An antibody Fv against a DUF7660 domain

The most distinctive residue of this site is the glutamate that ends the target chain, an acidic side chain beside an otherwise largely helical surface. The target is a DUF7660 domain-containing protein from Gammaproteobacteria. Every structure and binding outcome here is computed, with no measurement behind it.

Target sequence: MERDVIRREVKSKDDFICFLTALMSDLQAHPDSWKNTDLTSFLRAMSSWVEDMGSFYLDESGNQKDITWQVFADMLSIARVYE

Starting Fv: VH: EVQLVQSGAEVKKPGASVKVSCKASGYIFTSYIIYWVRQAPGQGLEWIGEIDTENGETNFNEKFKSRATLTVDTSTSTAYLELSSLRSEDTAVYYCARGGFRGYWGQGTLVTVSS VL: DIQMTQSPSSLSASVGDRVTITCKASQNIYDMLAWFQQKPGKAPKGLIYSASFVASGVPSRFSGSGSGTDFTLTISSLQPEDFATYYCQQFYSTPLTFGQGTKVEIK

The two are predicted to dock like this:
């Protein structure tokens, strides 16, 4: 099996663009590997993931960390299957 | 604080039915599925089924499909598992769990089936 | 049904050891695997979602890897509170199925 989308390192704008292209291709090629295939369920899954992982994104002082390219890619990858 | 609180332990005879409740609080009930898992004494975990709390759609482990019913009451944020035609092999702790990976679990409900 | 096979069934280890538990699926499940920890008398606790995402509040010594059919849970430096039974679960297709469990005991 090729590397799945969730394990890809995403450190730059170019990495993120490639990640999005791979994500779109994955939906087209393997829709049965997605739990959330419509826009509403996908956005709900992102919202639910962020709710559950909110404290994960806090620094030692309790302030919200900046969202990195990797964090954004992770949200999108998890949204395929979070329910 | 997210909590799932289950109904108390049950003792049943073979052939009877049991209904276990799972009351959720601390989150938007309809945003996550509820699933049910059981664990026989000294054994591993066995998935029974799940229910979409928004639309009521269910998926079951085929082993239980003829005897298990999953329902929700969104007005009370409560999920229910009913298991009928009980056998001694059904003796187990029954857990409800919220969807999402990190999933909050109920405390478990021991159901004992003995003659 | 997709069978999940864990190895080993049990192991003994000392505090500080690196522990590796494997889980093999009977067919491709992509990345749709979760890991759980269970202590006696307690409900299971989620550790890792979708093969490699470590849940909030889970110590960084826990990591997961793998895709397709072969998956690994690693505890890099075992702590006293890590003695428990660990389960993998596939959530690719119904019925969702668990591995048989791996009991990690103090040596």
């Amino acid at each position: 099996m090729e590397r799945d989308v969730i394990r890809r390192e995403v450190k730059s704008k170019d990495d993120f663009i490639c990640f999005l292209t791979a994500l779109m291709s994955d939906l087209q090629a393997h829709p049965d590997s997605w739990k959330n295939t419509d826009l509403t369920s996908f956005l709900r899954a992102m919202s639910s993931w962020v709710e559950d992982m909110g404290s994960f994104y806090l620094d030692e002082s309790g302030n919200q960390k900046d969202i990195t390219w990797q964090v954004f890619a992770d949200m999108l990858s998890i949204a395929r299957v979070y329910e | 604080e997210v909590q799932l609180v289950q109904s108390g332990a049950e003792v049943k005879k073979p052939g009877a039915s049991v209904k276990v409740s799972c009351k959720a609080s601390g989150y938007i009930f309809t945003s996550y599925i509820i699933y049910w898992v059981r664990q026989a004494p000294g054994q591993g975990l066995e998935w029974i089924g799940e229910i979409d709390t928004e639309n009521g759609e269910t998926n079951f482990n085929e082993k239980f499909k003829s005897r298990a019913t999953l329902t929700v009451d969104t007005s009370t944020s409560t999920a229910y598992l009913e298991l009928s035609s009980l056998r001694s092999e059904d003796t187990a702790v029954y857990y409800c769990a919220r969807g999402g990976f990190r999933g909050y679990w109920g405390q478990g409900t021991l159901v004992t089936v003995s003659s | 049904d997709i069978q999940m096979t864990q190895s080993p069934s049990s192991l003994s280890a000392s505090v500080g050891d690196r522990v590796t538990i494997t889980c093999k699926a009977s067919q491709n499940i992509y990345d749709m695997l979760a890991w759980f920890q269970q202590k006696p008398g307690k409900a299971p606790k989620g550790l890792i979602y979708s093969a490699s995402f470590v849940a909030s509040g889970v110590p960084s010594r826990f990591s997961g890897s793998g895709s397709g059919t072969d998956f690994t849970l690693t505890i890099s430096s075992l702590q006293p509170e890590d003695f428990a039974t660990y389960y993998c679960q596939q959530f690719y297709s119904t019925p969702l199925t668990f591995g048989q469990g791996t009991k990690v005991e103090i040596k």

Numbering is sequential along each chain and follows no antibody scheme. Each trial edits the baseline, the best design so far. Initially, heavy-chain residues face target R44, S48, E51, D52, Y82 and E83, while the light chain reaches the target's N-terminal region, the stretch from H30 to K35, and I78 to Y82.

1. Following heavy-chain Y32F/G100A and light-chain Y49R, the complex is predicted to be far less stable. No reliable pose emerges, so only the old contacts inform. Heavy-chain Y32 (CDR-H1) hydrogen-bonds to target S48 and E51, and phenylalanine lacks its hydroxyl. Alanine adds a methyl in CDR-H3, and arginine puts charge where framework Y49 lies against target I78 and Y82. Any could be responsible.

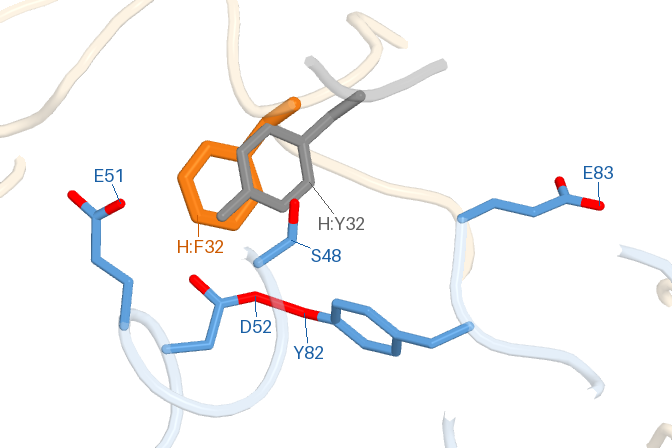
Heavy-chain Y32F near target S48, E51 and D52, with the old side chain gray, the new one orange and target residues blue. In every panel, a dashed line is a polar contact in that particular model; the description keeps to bonds found in a majority of the models.

2. Introducing heavy-chain S31N and light-chain Y92L is expected to raise binding. In CDR-H1, serine only grazes the target, whereas the longer asparagine rests against target R44 and makes a backbone hydrogen bond to S48. Leucine in CDR-L3 trades a hydrogen bond to target D32 for contact with S33, keeping the backbone bond to K35. Heavy-chain D52 also gains a salt bridge to target R44. Both edits are carried forward.

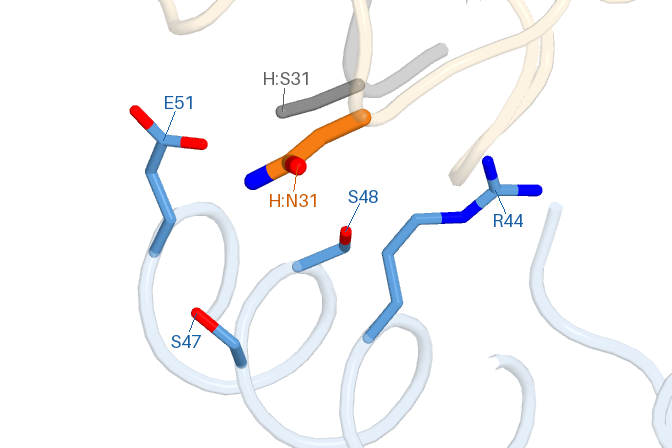
Heavy-chain S31N with target R44, S47, S48 and E51.

3. Against the baseline, heavy-chain I28T/E54L with light-chain D31E likely wins on binding. Threonine brings a hydroxyl to CDR-H1, turning a marginal contact with target E51 into side-chain and backbone hydrogen bonds. Leucine in CDR-H2 replaces a salt bridge to target R44 with nonpolar contact. The longer glutamate in CDR-L1 pairs with target R3, where aspartate paired with R80, and stays against I6. All three are kept, their separate contributions unknown.

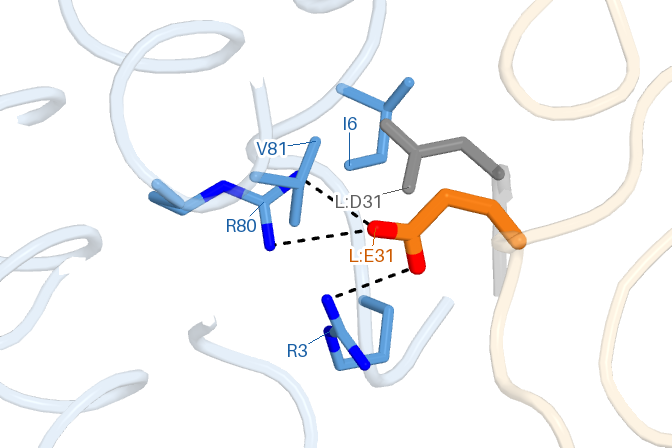
Light-chain D31E with target R3, I6, R80 and V81.

4. Heavy-chain G100Q with light-chain S56F gives a predicted poorer binder than the baseline. Both add contacts: glutamine hydrogen-bonds to target E83, and phenylalanine in CDR-L2 meets target F56. However, heavy-chain F101 loses its backbone bond to target Y82, suggesting that CDR-H3 rearranges at some cost when its glycine gains a side chain.

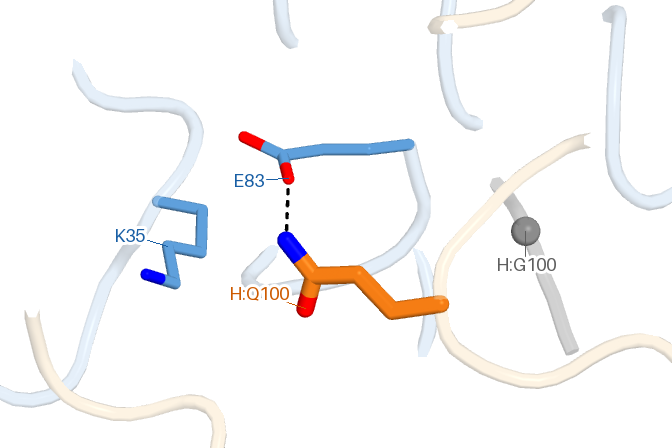
Heavy-chain G100Q with target K35 and E83, the old binder overlaid on the new pose.

5. In this binder, heavy-chain L54T/G100L with light-chain L92R sharply reduces predicted binding. The pose shifts, taking the threonine from target R44 to R3. Neither the CDR-H3 leucine nor the CDR-L3 arginine holds a lasting contact, and CDR-H1 loses hydrogen bonds to target E51 and R44. Crowding at the former glycine, or repulsion between arginine and target K35, may contribute.

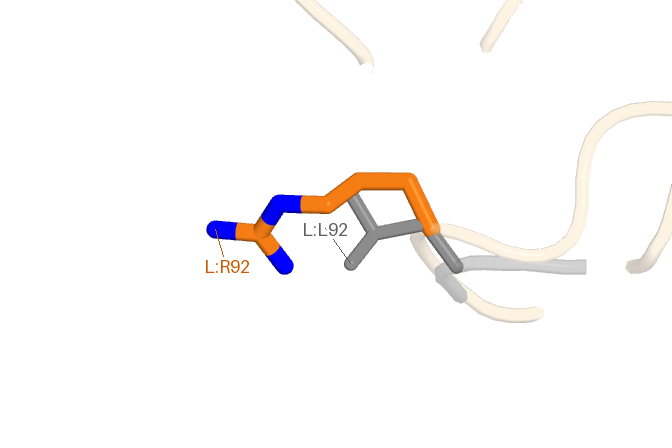
Light-chain L92R, the old binder overlaid on the new pose, with no target residue near enough to draw.

6. Heavy-chain N31E/L54S with light-chain Y30H sends computed binding far below the baseline. The Fv docks differently, with the glutamate against target I78 instead of S48. Serine forfeits the contact with target R44, and histidine in CDR-L1 keeps none of tyrosine's contacts with target R3, H30, D32 and S33. An acid near target E51 plausibly disfavors the original pose.

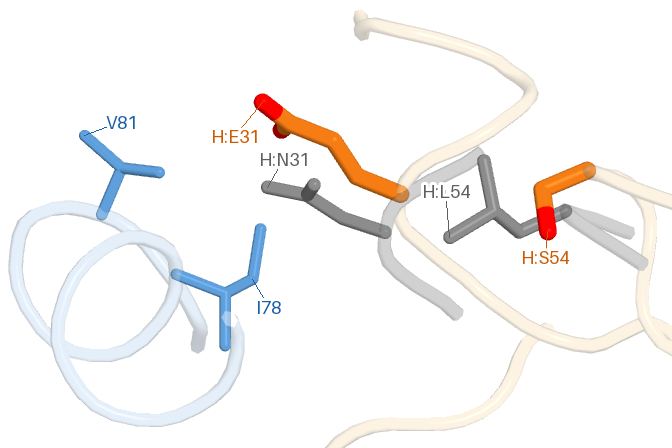
Heavy-chain N31E/L54S with target I78 and V81, the old binder overlaid on the new pose.

7. Following heavy-chain R98H/G100H and light-chain F53Q, the modelled complex is much less stable. Its pose is too uncertain to read. In the baseline, heavy-chain R98 (CDR-H3) forms a salt bridge with target D52, which a shorter, mostly neutral histidine is unlikely to reproduce. The same trial enlarges the CDR-H3 glycine and removes a CDR-L2 ring from target R7 and I78.

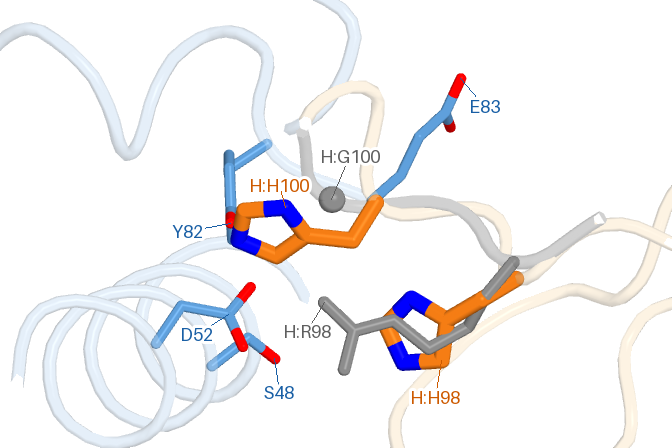
Heavy-chain R98H/G100H, overlaid on the earlier pose, with target S48, D52, Y82 and E83.

8. Introducing heavy-chain T30E and light-chain Y30W is predicted to leave binding about intact. The CDR-H1 position bonds to target R44 through its backbone, which glutamate preserves. Tryptophan still covers target R3, H30 and S33 but loses the hydrogen bond to D32, so a larger ring appears tolerated without evident benefit. Neither edit is kept.

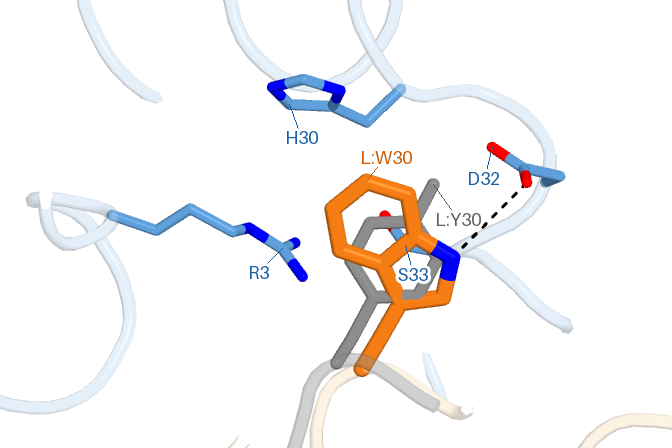
Light-chain Y30W with target R3, H30, D32 and S33.

9. Against the baseline, heavy-chain G99K with light-chain M32Q/Y49M likely loses heavily on binding. Lysine in CDR-H3 gains a salt bridge to target E83. Glutamine in CDR-L1 hydrogen-bonds to the backbone of target S33 and stays against V81, but leaves K35. The framework methionine loses tyrosine's contacts with target I78 and Y82. The new polar bonds apparently cannot offset lost packing or glycine flexibility.

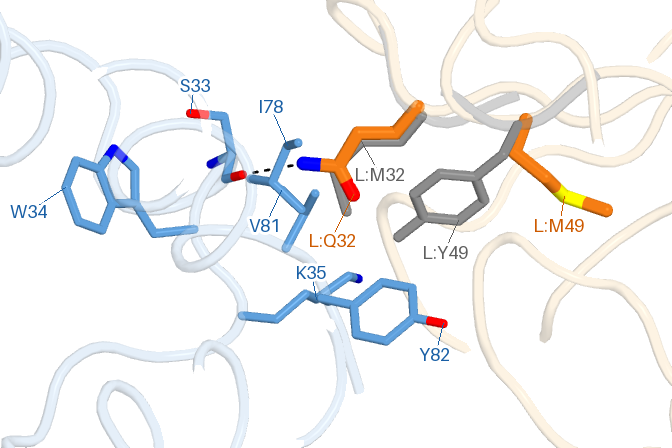
Light-chain M32Q/Y49M with target S33, K35, I78, V81 and Y82.

10. Light-chain Y30W/Y49M gives a binder predicted to be on par with the baseline. Tryptophan behaves as in trial 8, while methionine now touches target V81 in place of I78 and Y82. Since Y49M is tolerated here, heavy-chain G99K and light-chain M32Q become the likelier culprits in trial 9. The baseline stands.

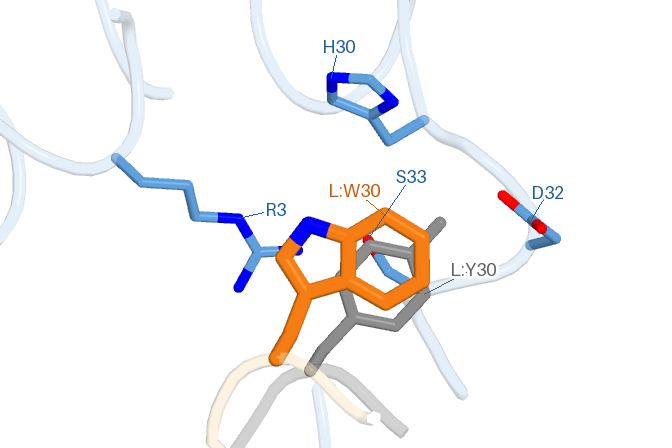
Light-chain Y30W beside target R3, H30, D32 and S33.

11. In this binder, heavy-chain I33Y with light-chain S56H/F91L boosts predicted binding. Tyrosine in CDR-H1 retains the backbone pairing and contact with target E83, and leucine in CDR-L3 retains the backbone bond to K35. The clearest change is in CDR-L2, where serine only brushed target S55: histidine hydrogen-bonds to it and lies against F56, a combination unavailable to trial 4's phenylalanine side chain. Heavy-chain N31 also gains a hydrogen bond to target E51. All three edits enter the baseline, sharing the credit.

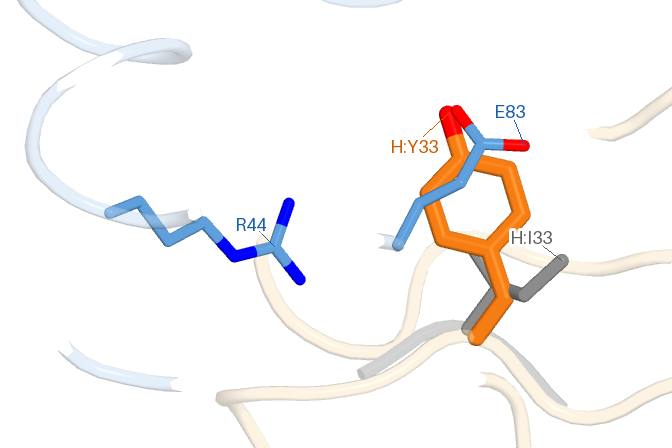
Heavy-chain I33Y with target R44 and E83.

12. Light-chain M32D/L92Y brings computed binding down from the baseline. Methionine spans target S33, K35 and V81, which the short, charged aspartate scarcely reaches. The restored tyrosine contacts target D32 and S33, but light-chain Y30 loses its hydrogen bond to that aspartate. Lost methionine packing would fit both this result and trial 9.

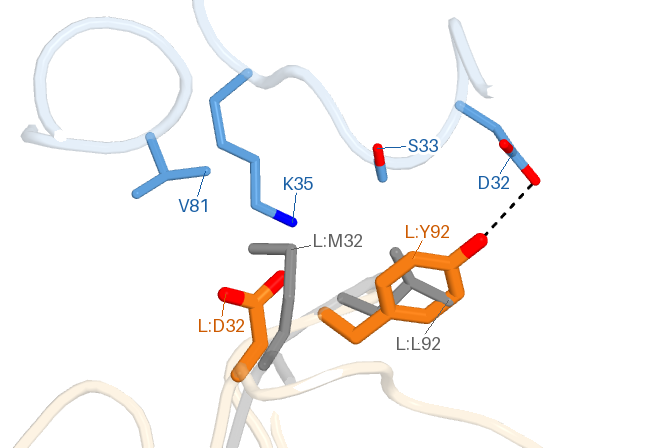
Light-chain M32D/L92Y with target D32, S33, K35 and V81.

13. Following heavy-chain N31S/R98K/F101N, the complex is predicted to be less stable. Serine keeps the backbone bond to target S48 but loses the hydrogen bond to E51. Lysine preserves the salt bridge to target D52. Asparagine in CDR-H3 still bonds to target Y82 but lacks phenylalanine's nonpolar contact with I78. The backbone bonds survive, so reduced side-chain contact may explain the decline.

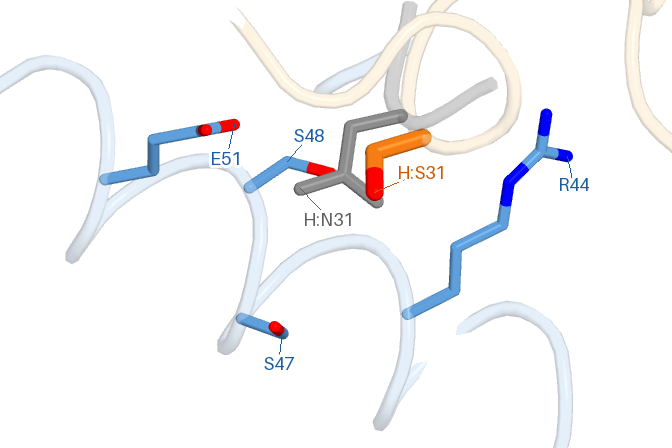
Heavy-chain N31S with target R44, S47, S48 and E51.

14. Introducing heavy-chain R98W and light-chain F53I is expected to lower binding drastically. No dependable pose results. Tryptophan cannot form the salt bridge to target D52, and isoleucine removes a ring now lying against target W49 and F56. Trial 7 changes both positions too, so their effects remain entangled.

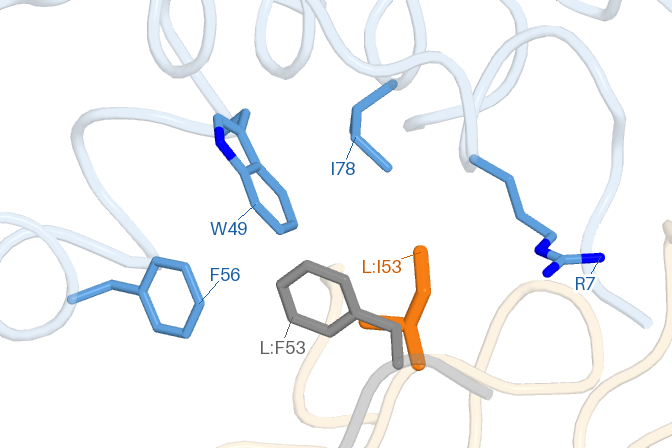
Light-chain F53I with target R7, W49, F56 and I78.

15. Against the baseline, heavy-chain N31S/Y32K/R98K likely loses on binding. Serine retains hydrogen bonds to target S48 and E51 but less contact with S48. Both lysines form salt bridges to target D52, and heavy-chain K32 also pairs with E51 while losing the ring's contact with Y82. As in trial 13, heavy-chain R102 withdraws from target D52. Matching the acidic patch's charge seems insufficient.

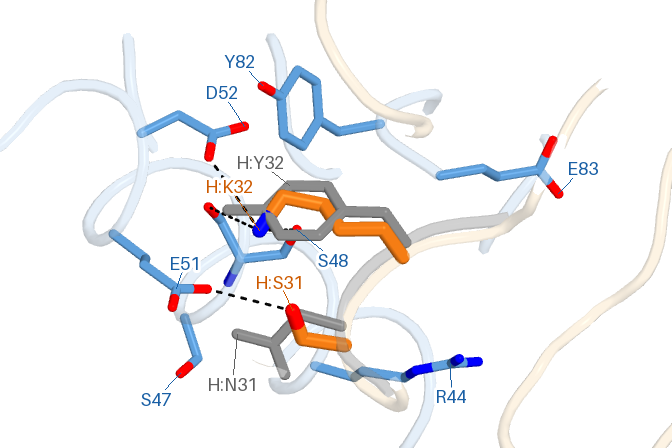
Heavy-chain N31S/Y32K with target S48, E51, D52 and Y82.

16. Heavy-chain Y27F/G99L/R102W yields a predicted far poorer binder than the baseline. Position 27 in CDR-H1 remains peripheral to target E51, and leucine finds no consistent partner. Tryptophan in CDR-H3 lies against target D52 and M53 but loses arginine's hydrogen bond to the D52 backbone. Heavy-chain N31 and Y32 also shed contacts, perhaps because a bulkier CDR-H3 disturbs the neighboring loop.

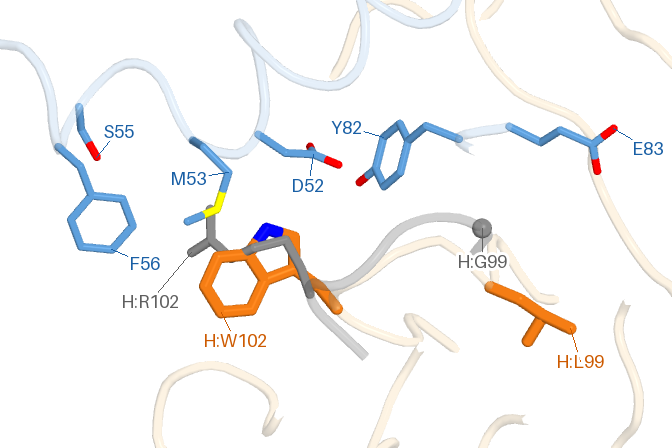
Heavy-chain G99L/R102W with target D52, M53, F56, Y82 and E83.

The best design is that of trial 11, carrying heavy-chain I28T/S31N/I33Y/E54L and light-chain D31E/S56H/F91L/Y92L. It is predicted to bind far better than the starting Fv, with a confidently modelled interface.

Final Fv: VH: EVQLVQSGAEVKKPGASVKVSCKASGYTFTNYYIYWVRQAPGQGLEWIGEIDTLNGETNFNEKFKSRATLTVDTSTSTAYLELSSLRSEDTAVYYCARGGFRGYWGQGTLVTVSS VL: DIQMTQSPSSLSASVGDRVTITCKASQNIYEMLAWFQQKPGKAPKGLIYSASFVAHGVPSRFSGSGSGTDFTLTISSLQPEDFATYYCQQLLSTPLTFGQGTKVEIK

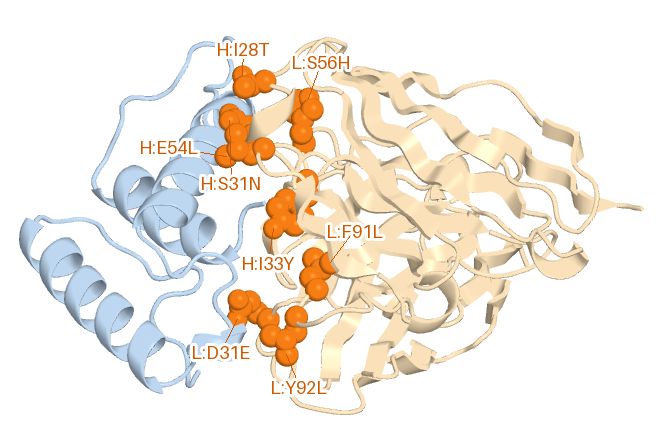
The final complex, with the target pale blue, the binder pale orange and side chains that differ from the start as orange spheres.

Although every edit is tested in combination, the predictions favor a recognizable pattern. Target S48, E51 and D52 are best met by neutral hydrogen-bonding residues, heavy-chain T28, N31 and Y32, supported by arginines at heavy-chain 98 and 102. Target R44 pairs with heavy-chain D52 and accepts leucine at heavy-chain 54. Target Y82 and E83 are held by backbone bonds from heavy-chain F101 and Y33, with their rings packed alongside.

On the light chain, the predictions favor a large aromatic at 30, glutamate at 31 for target R3 and R80, methionine at 32, phenylalanine at 53 and histidine at 56. Leucines at 91 and 92 suffice for the backbone bonds to target K35.

The changes to avoid, as far as these mixed trials show, are side chains at heavy-chain G99 and G100, loss of positive charge at heavy-chain 98, an acid at heavy-chain 31 and polar replacements for light-chain M32. A new salt bridge or hydrogen bond does not by itself secure a predicted gain.